# Side-chain substitutions in a minibinder against a Campylobacter periplasmic protein

The starting design was an 81-residue, four-helix minibinder, modelled against a short helix and the neighbouring loops of a periplasmic protein from Campylobacter.

Target: MKILSLATILSFQSPNLANVYKDDEILVISPLKDALANAKFIKCEIGAMSYTLALICKNLLDDEFFDDLDEGYLSGESNIGEEEIPEICEFIENTKVCVVSDEIFSTNGSQTKQMLNLLSMKFGFDIVDLSGEKISLNGELNELSELESFDGGVVFTHPKFDEFRGGMYFAMAAKIKDGAKVSLKTSQKELEATFSLDKNMQGTVAFLGNSDLKYGFEVVNLKG

Starting design: SEEEFSSEDMRYFLSTMGISSRFFEDEREEEVIRAFILDLLEVFEPEELEEDFEIFLEQTEDPIFRRVLRALLEVLRRLTQ

Here is the predicted structure of the unmutated complex.
């Protein structure tokens, strides 16, 4: 069956659920690549799930709210190209399950939830959390707020284990060397960590793991 | 010598890293590349940067990043001879 994953990294956030869907066709829409063998990856902008879904809804739903939105603007904000839209829409028309994770609701959360409800109602897919449990979303179609700018050292935060690990692009942006002990100020808390350089990591986003952190994207201030 | 890339390429590269605001003061490409490399040399060794730029140039599929990385390598090598 066809599975839509909106989790940032399904294989990392829920290895068990990824294994449940190992024989299915998965479309991942996320800012970070997911290394699932059975998944197609479409990259979107950090924090832009609301604009991504608005673009999809504009193409799949007959609703005045989306008719008033400019497709070029939605495409620009989401980083979803016009050539990708037909493929995404065809996949969603045949989707049976949509996996969500709480971080996708951080900006325009009420609108994102309602857009998922509308798509679920039209195409009959279940919405599940990272445990695979069917959930109900409560939201409203209000005007979309402007997206935040992620200017600075960007981390993907997670609660699974302690780490601060990034590639050379992140290290260059943050001016930080392998093994550096730093104080990190995030919106969630201030913590100390030791940076581990992963030279095989090609992305600009580092991983920041601590049991007190929730999944999300944050700009961090570093003190060495 | 950086005729293959443009100021838009360098702006895209620095913006993707989240640091374009630190370097785009005067909008001259050659000066921005030099400033970026000199800024990195405050922390990183030249041999380390050259190795990493070469590895990323071989691995990245993004044509803009490839153009920028080639320009970065050229300027780094000139500055460190």
């Amino acid at each position: 069956m066809k599975i839509l994953s909106l989790a940032t990294i399904l294989s990392f956030q829920s290895p068990n659920l990824a294994n449940v869907y190992k024989d299915d066709e998965i479309l991942v829409i996320s800012p970070l690549k997911d290394a699932l063998a059975n998944a197609k990856f479409i990259k979107c902008e950090i924090g832009a799930m609301s604009y991504t879904l608005a673009l999809i809804c504009k193409n799949l739903l007959d609703d005045e709210f989306f008719d008033d939105l400019d497709e070029g603007y939605l495409s620009g904000e989401s980083n979803i190209g016009e050539e990708e839209i037909p493929e995404i829409c065809e996949f969603i028309e045949n989707t049976k399950v949509c996996v969500v994770s709480d971080e996708i609701f951080s900006t325009n959360g009420s609108q994102t939830k309602q857009m998922l409800n509308l798509l679920s109602m039209k195409f009959g897919f279940d919405i599940v959390d990272l445990s695979g449990e069917k959930i109900s979303l409560n939201g409203e179609l209000n005007e979309l707020s402007e997206l935040e700018s992620f200017d600075g050292g960007v981390v993907f935060t997670h609660p699974k284990f302690d780490e601060f690990r990034g590639g050379m692009y992140f290290a260059m942006a943050a001016k930080i060397k392998d093994g550096a002990k730093v104080s990190l100020k995030t919106s969630q808390k201030e913590l100390e960590a030791t940076f581990s350089l992963d030279k095989n990591m090609q992305g600009t986003v580092a991983f920041l793991g601590n049991s007190d952190l929730k999944y999300g994207f944050e700009v961090v201030n570093l003190k060495g | 010598s950086e005729e293959e890339f443009s100021s838009e390429d360098m702006r895209y590269f620095l913006s993707t890293m989240g640091i374009s605001s630190r370097f785009f003061e005067d909008e001259r490409e050659e000066e921005v590349i030099r400033a970026f490399i000199l800024d990195l040399l405050e922390v990183f060794e030249p041999e380390e940067l050259e190795e990493d730029f070469e590895i990323f140039l071989e691995q990245t599929e993004d044509p803009i990043f490839r153009r920028v990385l080639r320009a970065l390598l050229e300027v780094l090598r000139r500055l460190t001879q």

All structures and binding outcomes here were predicted computationally, and none was measured experimentally.

Residues with three-digit numbers belong to the target, and the rest to the binder. The target helix presented M168, Y169, M172 and A173, a hydrophobic patch covered by binder residues including F13, M17, I19, L40, F44, F53 and F56. On one side, the binder loop carrying G18 hydrogen-bonded to the target's backbone. Around the rim, acidic binder residues paired with target K175, K177 and K199. Each design was made from, and compared with, the best one so far, called the baseline.

## 1. R22Y, L40Q and F44M

Together, R22Y, L40Q and F44M were predicted to bind far worse. In the baseline, loop residue R22 hydrogen-bonded to the backbone of target A173, L40 in helix 2 touched M172, and loop residue F44 lay among M168, A171, M172 and K175 to K177. The variant could not be placed reliably. A polar glutamine against methionine may have hurt, but the three effects could not be separated.

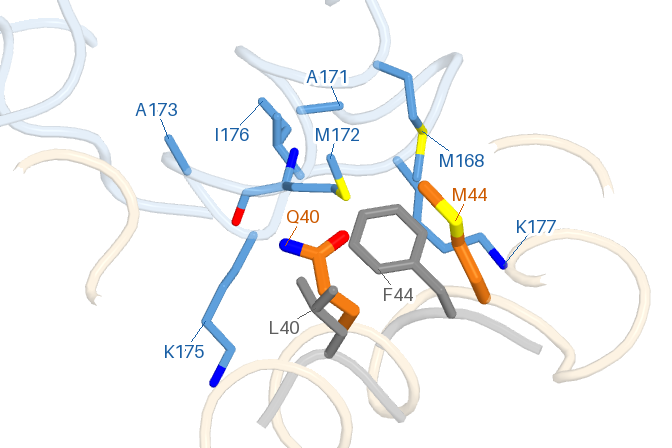
F44M and L40Q laid onto the baseline pose near target M168, M172 and K175 to K177, with old side chains gray, new ones orange and target residues blue. In every panel, a dashed line is a polar contact in that particular model; the text goes by what most predictions agree on, which may be fewer bonds.

## 2. R22L, L40F and F56K

The calculation strongly disfavored the combination of R22L, L40F and F56K. F56, in helix 3, had covered target M168 and Y169, and the variant gave no trustworthy complex. Burying a lysine there would probably be costly, although the bulkier residue at 40 or the loss of arginine at 22 could also have contributed.

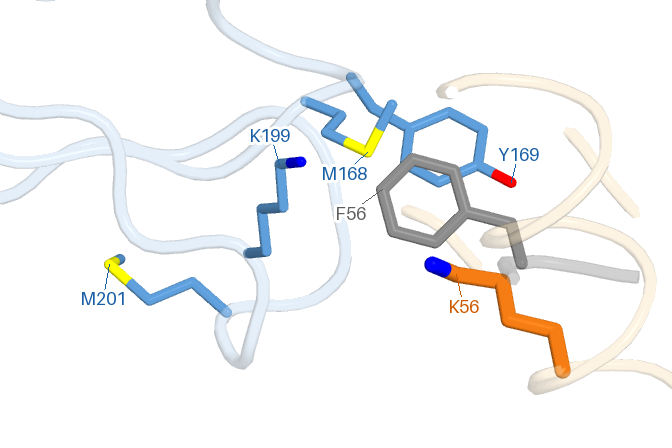
F56K with target M168, Y169, K199 and M201.

## 3. G18Y

G18Y was predicted to diminish binding sharply. This loop glycine had made a backbone-to-backbone hydrogen bond with target G152, and with tyrosine the binder found no dependable position. Glycine allows a close approach and backbone angles that other residues resist, and either property may have been needed here.

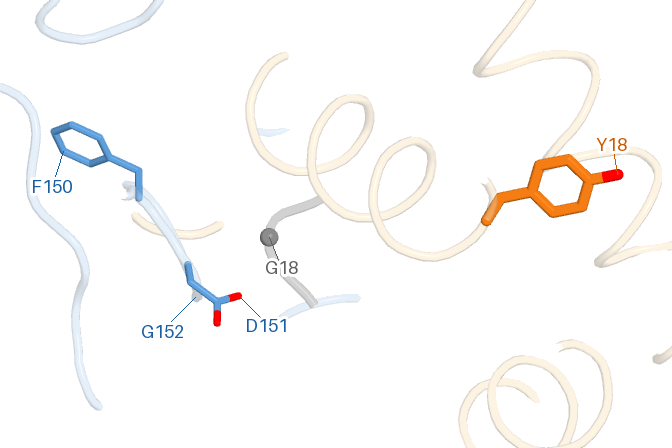
G18Y laid onto the baseline pose beside target F150, D151 and G152.

## 4. R22G, F44M and F56L

With R22G, F44M and F56L, predicted binding was improved, and this design became the baseline. L56 kept the contacts with target M168 and Y169, while neither G22 nor M44 held a steady contact. The hydrogen bonds from T16 to target T204 and from S21 to D151 disappeared, as did the salt bridge from E42 to K175. These losses did not explain the gain, and no single substitution could be credited.

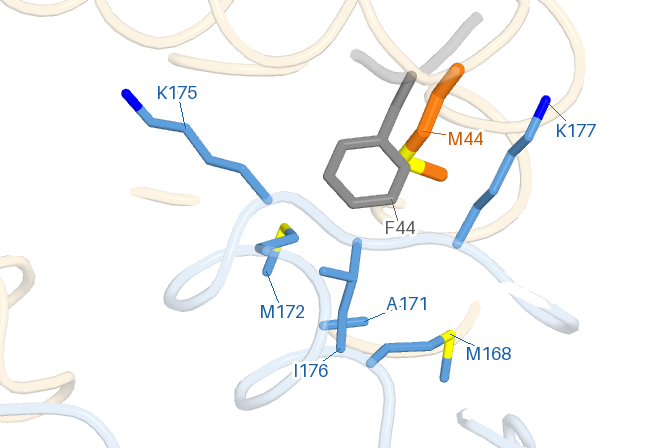
F44M with target M168, A171, M172 and K175 to K177.

## 5. I19V

I19V left predicted binding essentially unchanged and was not kept. Both side chains rested against target A173 from the loop after helix 1. Valine is one carbon smaller, so that carbon apparently added little to this small hydrophobic contact.

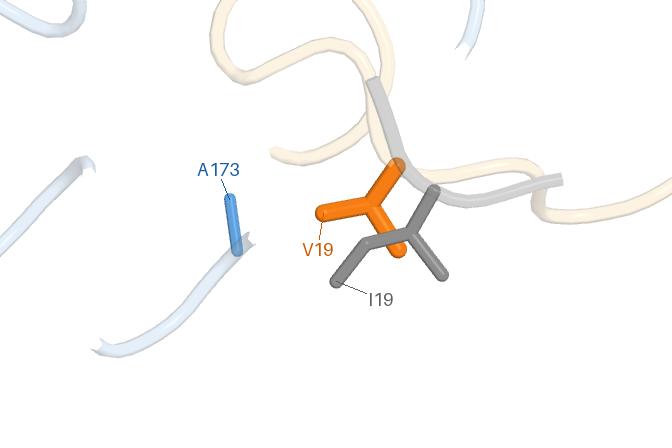
I19V beside target A173.

## 6. E51W

Predicted binding was greatly reduced by E51W. In helix 3, E51 had only grazed target K199, yet the variant had no reliable placement. That slight contact hardly explained so large a loss. Removing a negative charge near the lysine, or crowding the rim with an indole ring, might have been responsible.

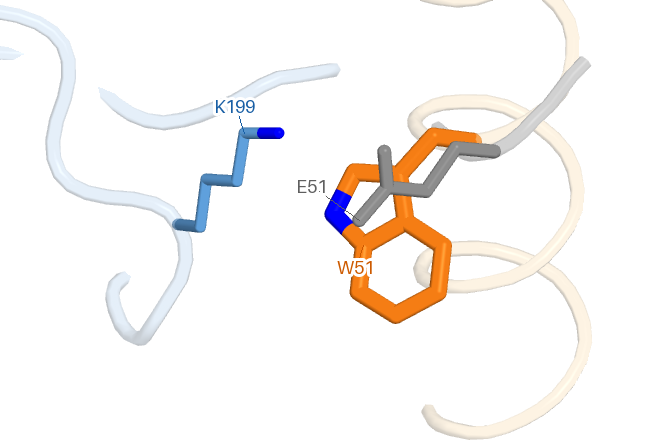
E51W laid onto the baseline pose near target K199.

## 7. F13A

The F13A design was predicted to bind much more weakly. F13, in helix 1, had leaned against target Y169, and no convincing complex emerged with alanine. A methyl group cannot cover a tyrosine as a phenyl ring can, which suggested that this aromatic contact helped anchor the binder.

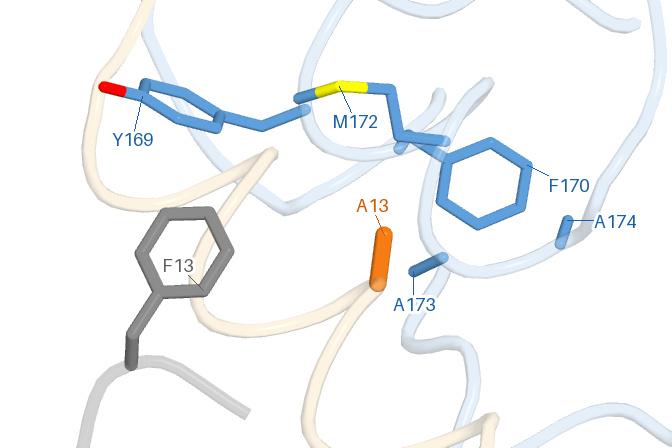
F13A laid onto the baseline pose near target Y169, F170, M172 and A173.

## 8. E54R

E54R made no appreciable difference to predicted binding, so the baseline stayed. Neither glutamate nor arginine engaged the target consistently from this helix 3 position, which was probably why even a charge reversal was tolerated.

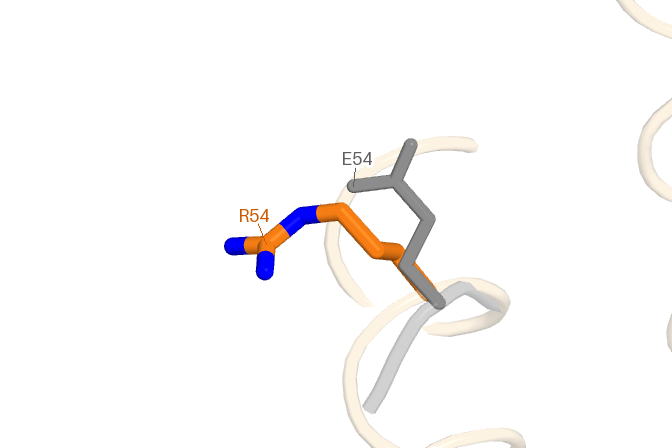
E54R, with no target residue close enough to be drawn.

## 9. L56M

L56M was predicted to boost binding and was carried forward. Leucine had touched target M168 and Y169, and methionine kept both while also reaching M172. Its longer, flexible, unbranched chain plausibly fitted this hydrophobic surface better. The gain came even though binder M17 lost contact with M172 and T60 lost a hydrogen bond to Y169.

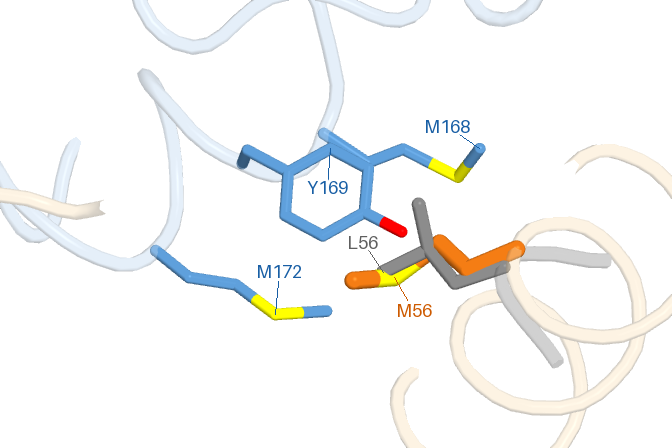
L56M against target M168, Y169 and M172.

## 10. L40F

On its own, L40F was strongly disfavored by the calculation. The ring retained leucine's contact with target M172 and added K175, while binder F13, M17 and F36 also came against M172. The added contacts did not account for the loss, though the larger ring may have strained the packing around that methionine. Touching more of the target need not mean fitting it better.

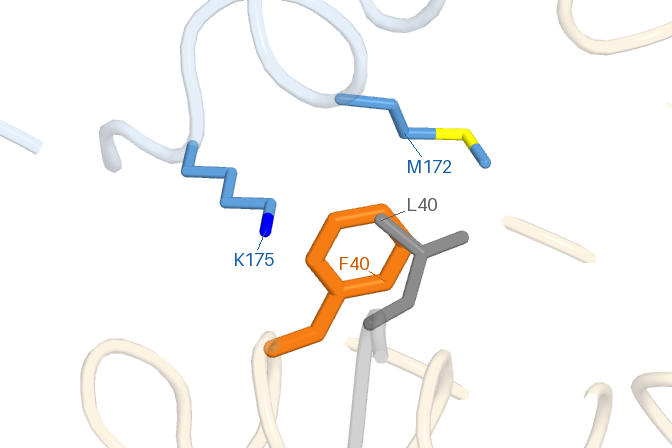
L40F beside target M172 and K175.

## 11. M44F

The reversion M44F was predicted to bind more tightly and became the baseline. Where methionine had made no lasting contact, phenylalanine lay against target M172, K175, I176 and K177. Binder V43 also gained contact with K177, and E51 formed a salt bridge with K199.

Lysines have long hydrocarbon stems, so a rigid ring could plausibly settle among them and steady the loop. The result also suggested that design 4 had improved in spite of F44M.

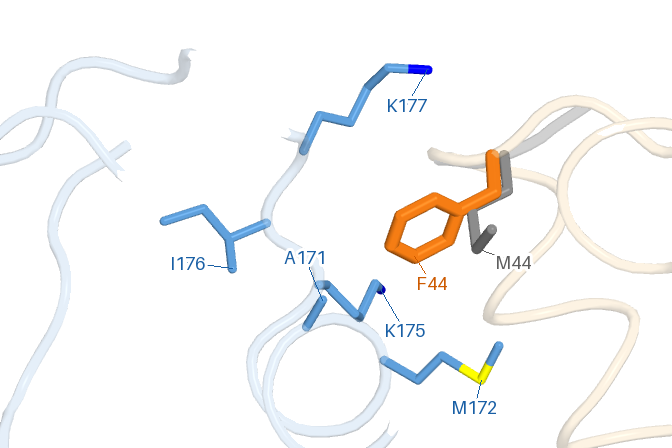
M44F with target A171, M172, K175, I176 and K177.

## 12. D52Y

Predicted binding stayed about level with D52Y, which was not adopted. In helix 3, D52 had touched target M168 and M172 and formed a salt bridge with K199. Tyrosine kept only M168 of these and reached L197, while the links from T16 to T204 and from E42 to K175, both present again in the baseline, were lost. New hydrophobic contact may have roughly offset the missing polar interactions.

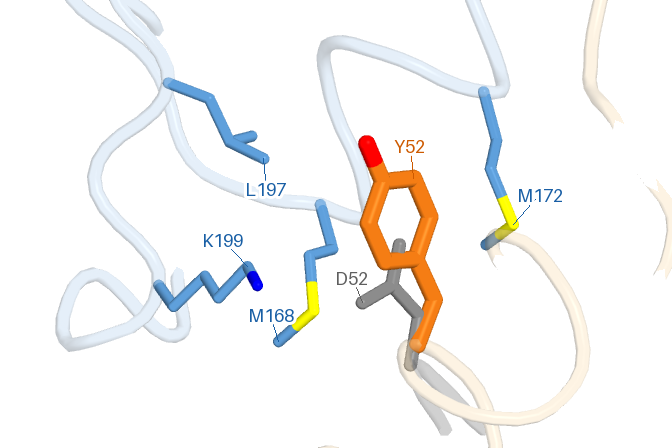
D52Y with target M168, M172, L197 and K199.

## 13. S20L, D39W and Q81S

The design combining S20L, D39W and Q81S was predicted to bind far worse. Loop residue S20 had just brushed target D151, D39 in helix 2 had formed a salt bridge with K175, and the terminal Q81 had no stable contact. The variant's position was too uncertain to read new contacts from it. A disturbed loop near G18 was one possibility, but this design alone could not assign blame.

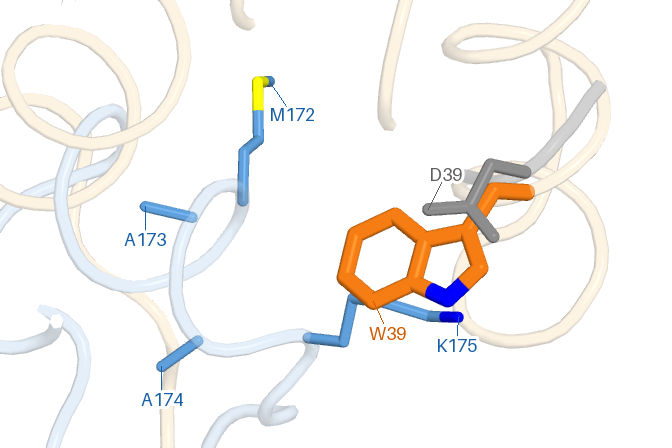
D39W laid onto the baseline pose near target M172 to K175.

## 14. G18A

G18A greatly reduced predicted binding. The backbone hydrogen bond to target G152 vanished, alanine found no steady partner, and the binder adopted a different pose. Since a methyl group and a tyrosine had both been so damaging, the likely requirement was glycine itself, for its backbone freedom or its lack of a side chain.

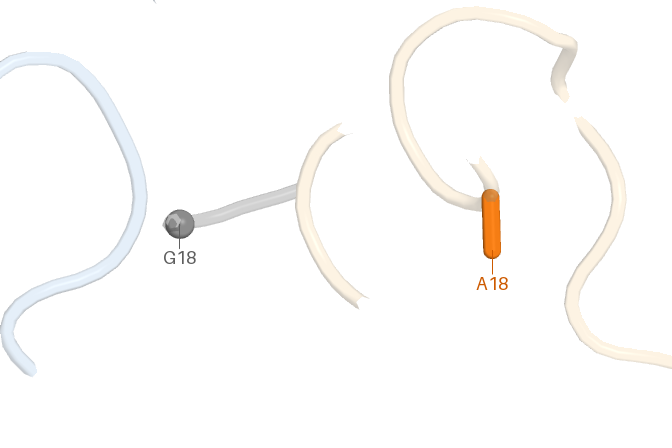
G18A with the old binder laid onto the new pose and no target residue close enough to be drawn.

## 15. D39W

With D39W alone, predicted binding was about the same, and aspartate was retained. Tryptophan gave up the salt bridge but still lay against target K175, adding a backbone hydrogen bond with it and a contact with A173. This looked like an even trade. It also pointed to S20L, Q81S or the combination as the trouble in design 13, with S20L the likelier single cause given its location.

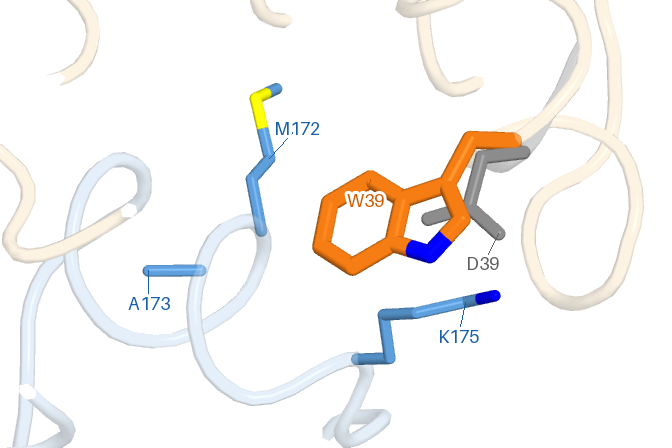
D39W with target M172, A173 and K175.

## 16. F44L

F44L was predicted to diminish binding severely. The ring had spanned target M172 and K175 to K177, whereas leucine yielded no credible pose. Losing the ring could not be the whole explanation, because earlier baselines had docked with methionine here. Leucine's branched shape may have fitted poorly where a flexible methionine could move aside.

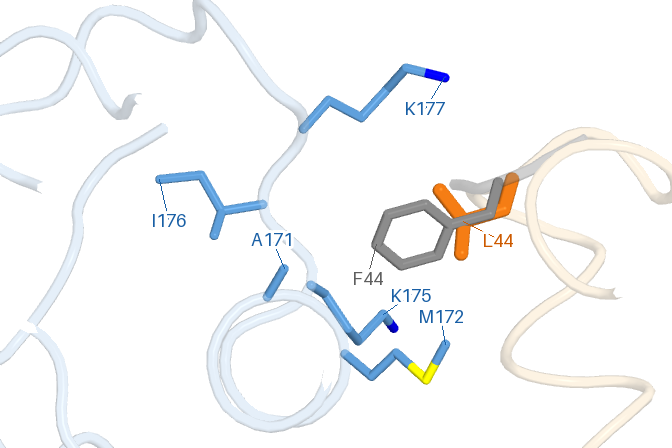
F44L laid onto the baseline pose near target A171, M172 and K175 to K177.

## 17. I55F

The calculation disfavored I55F. In helix 3, I55 had touched target M168, and phenylalanine added contact with K199. However, that lysine lost its salt bridges to binder E51 and D52, along with the hydrogen bond from Q59 to its backbone. The ring appeared to disrupt a polar network worth more than the new packing.

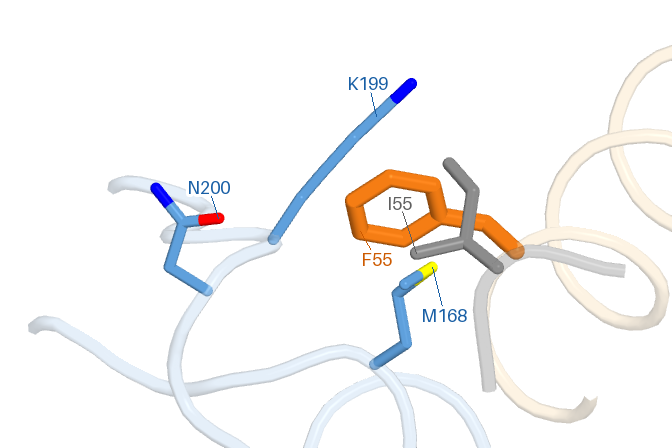
I55F with target M168, K199 and N200.

## 18. I19L, D39T and F65Y

I19L, D39T and F65Y together gave a design predicted to bind much more weakly. I19 had touched target A173, D39 had paired with K175, and F65 in helix 4 had met Y169. No reliable complex remained. Altered branching in the loop, an uncompensated loss of the salt bridge or a buried hydroxyl could each have contributed, and none was tested alone.

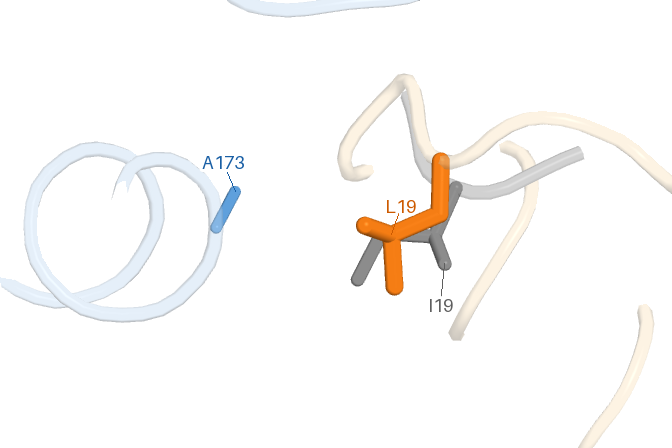
I19L laid onto the baseline pose beside target A173.

## The final design and what this target wants

Design 11 was the best overall and was predicted to bind far better than the start. It differed only by R22G and F56M, since position 44 had returned to phenylalanine, and its interface was modelled with confidence.

Final design: SEEEFSSEDMRYFLSTMGISSGFFEDEREEEVIRAFILDLLEVFEPEELEEDFEIMLEQTEDPIFRRVLRALLEVLRRLTQ

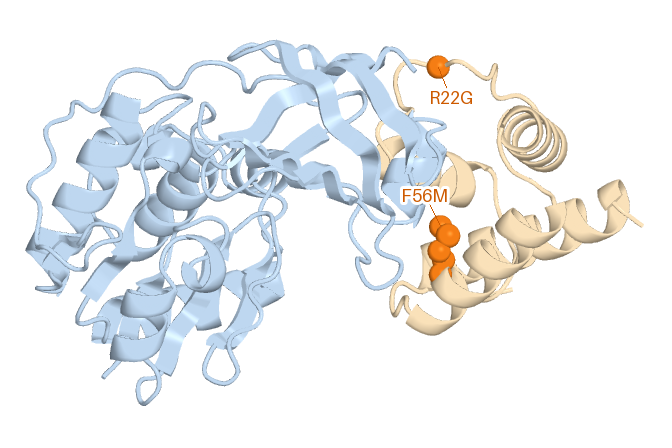
The final complex, with the target pale blue, the binder pale orange and the changes R22G and F56M as orange spheres.

The predictions favor a closely fitted hydrophobic cover over target M168, Y169, M172 and A173. On the binder, that means phenylalanine at 13 against Y169, phenylalanine at 44 against M172 and K175 to K177, leucine at 40, and methionine in preference to leucine at 56. They also favor glycine at 18 for the backbone contact with G152. Glycine at 22 belonged to the best design, but its own contribution was never isolated.

At the rim, the predictions favor keeping the polar network of E51, D52 and Q59 around target K199, although an aromatic residue making new contacts could replace the aspartate at 52 or 39 with little change. Valine at 19 and arginine at 54 were also tolerated. The calculations argue against adding a side chain at 18, cutting back the ring at 13, placing leucine at 44, or introducing bulky aromatics at 40, 51 or 55.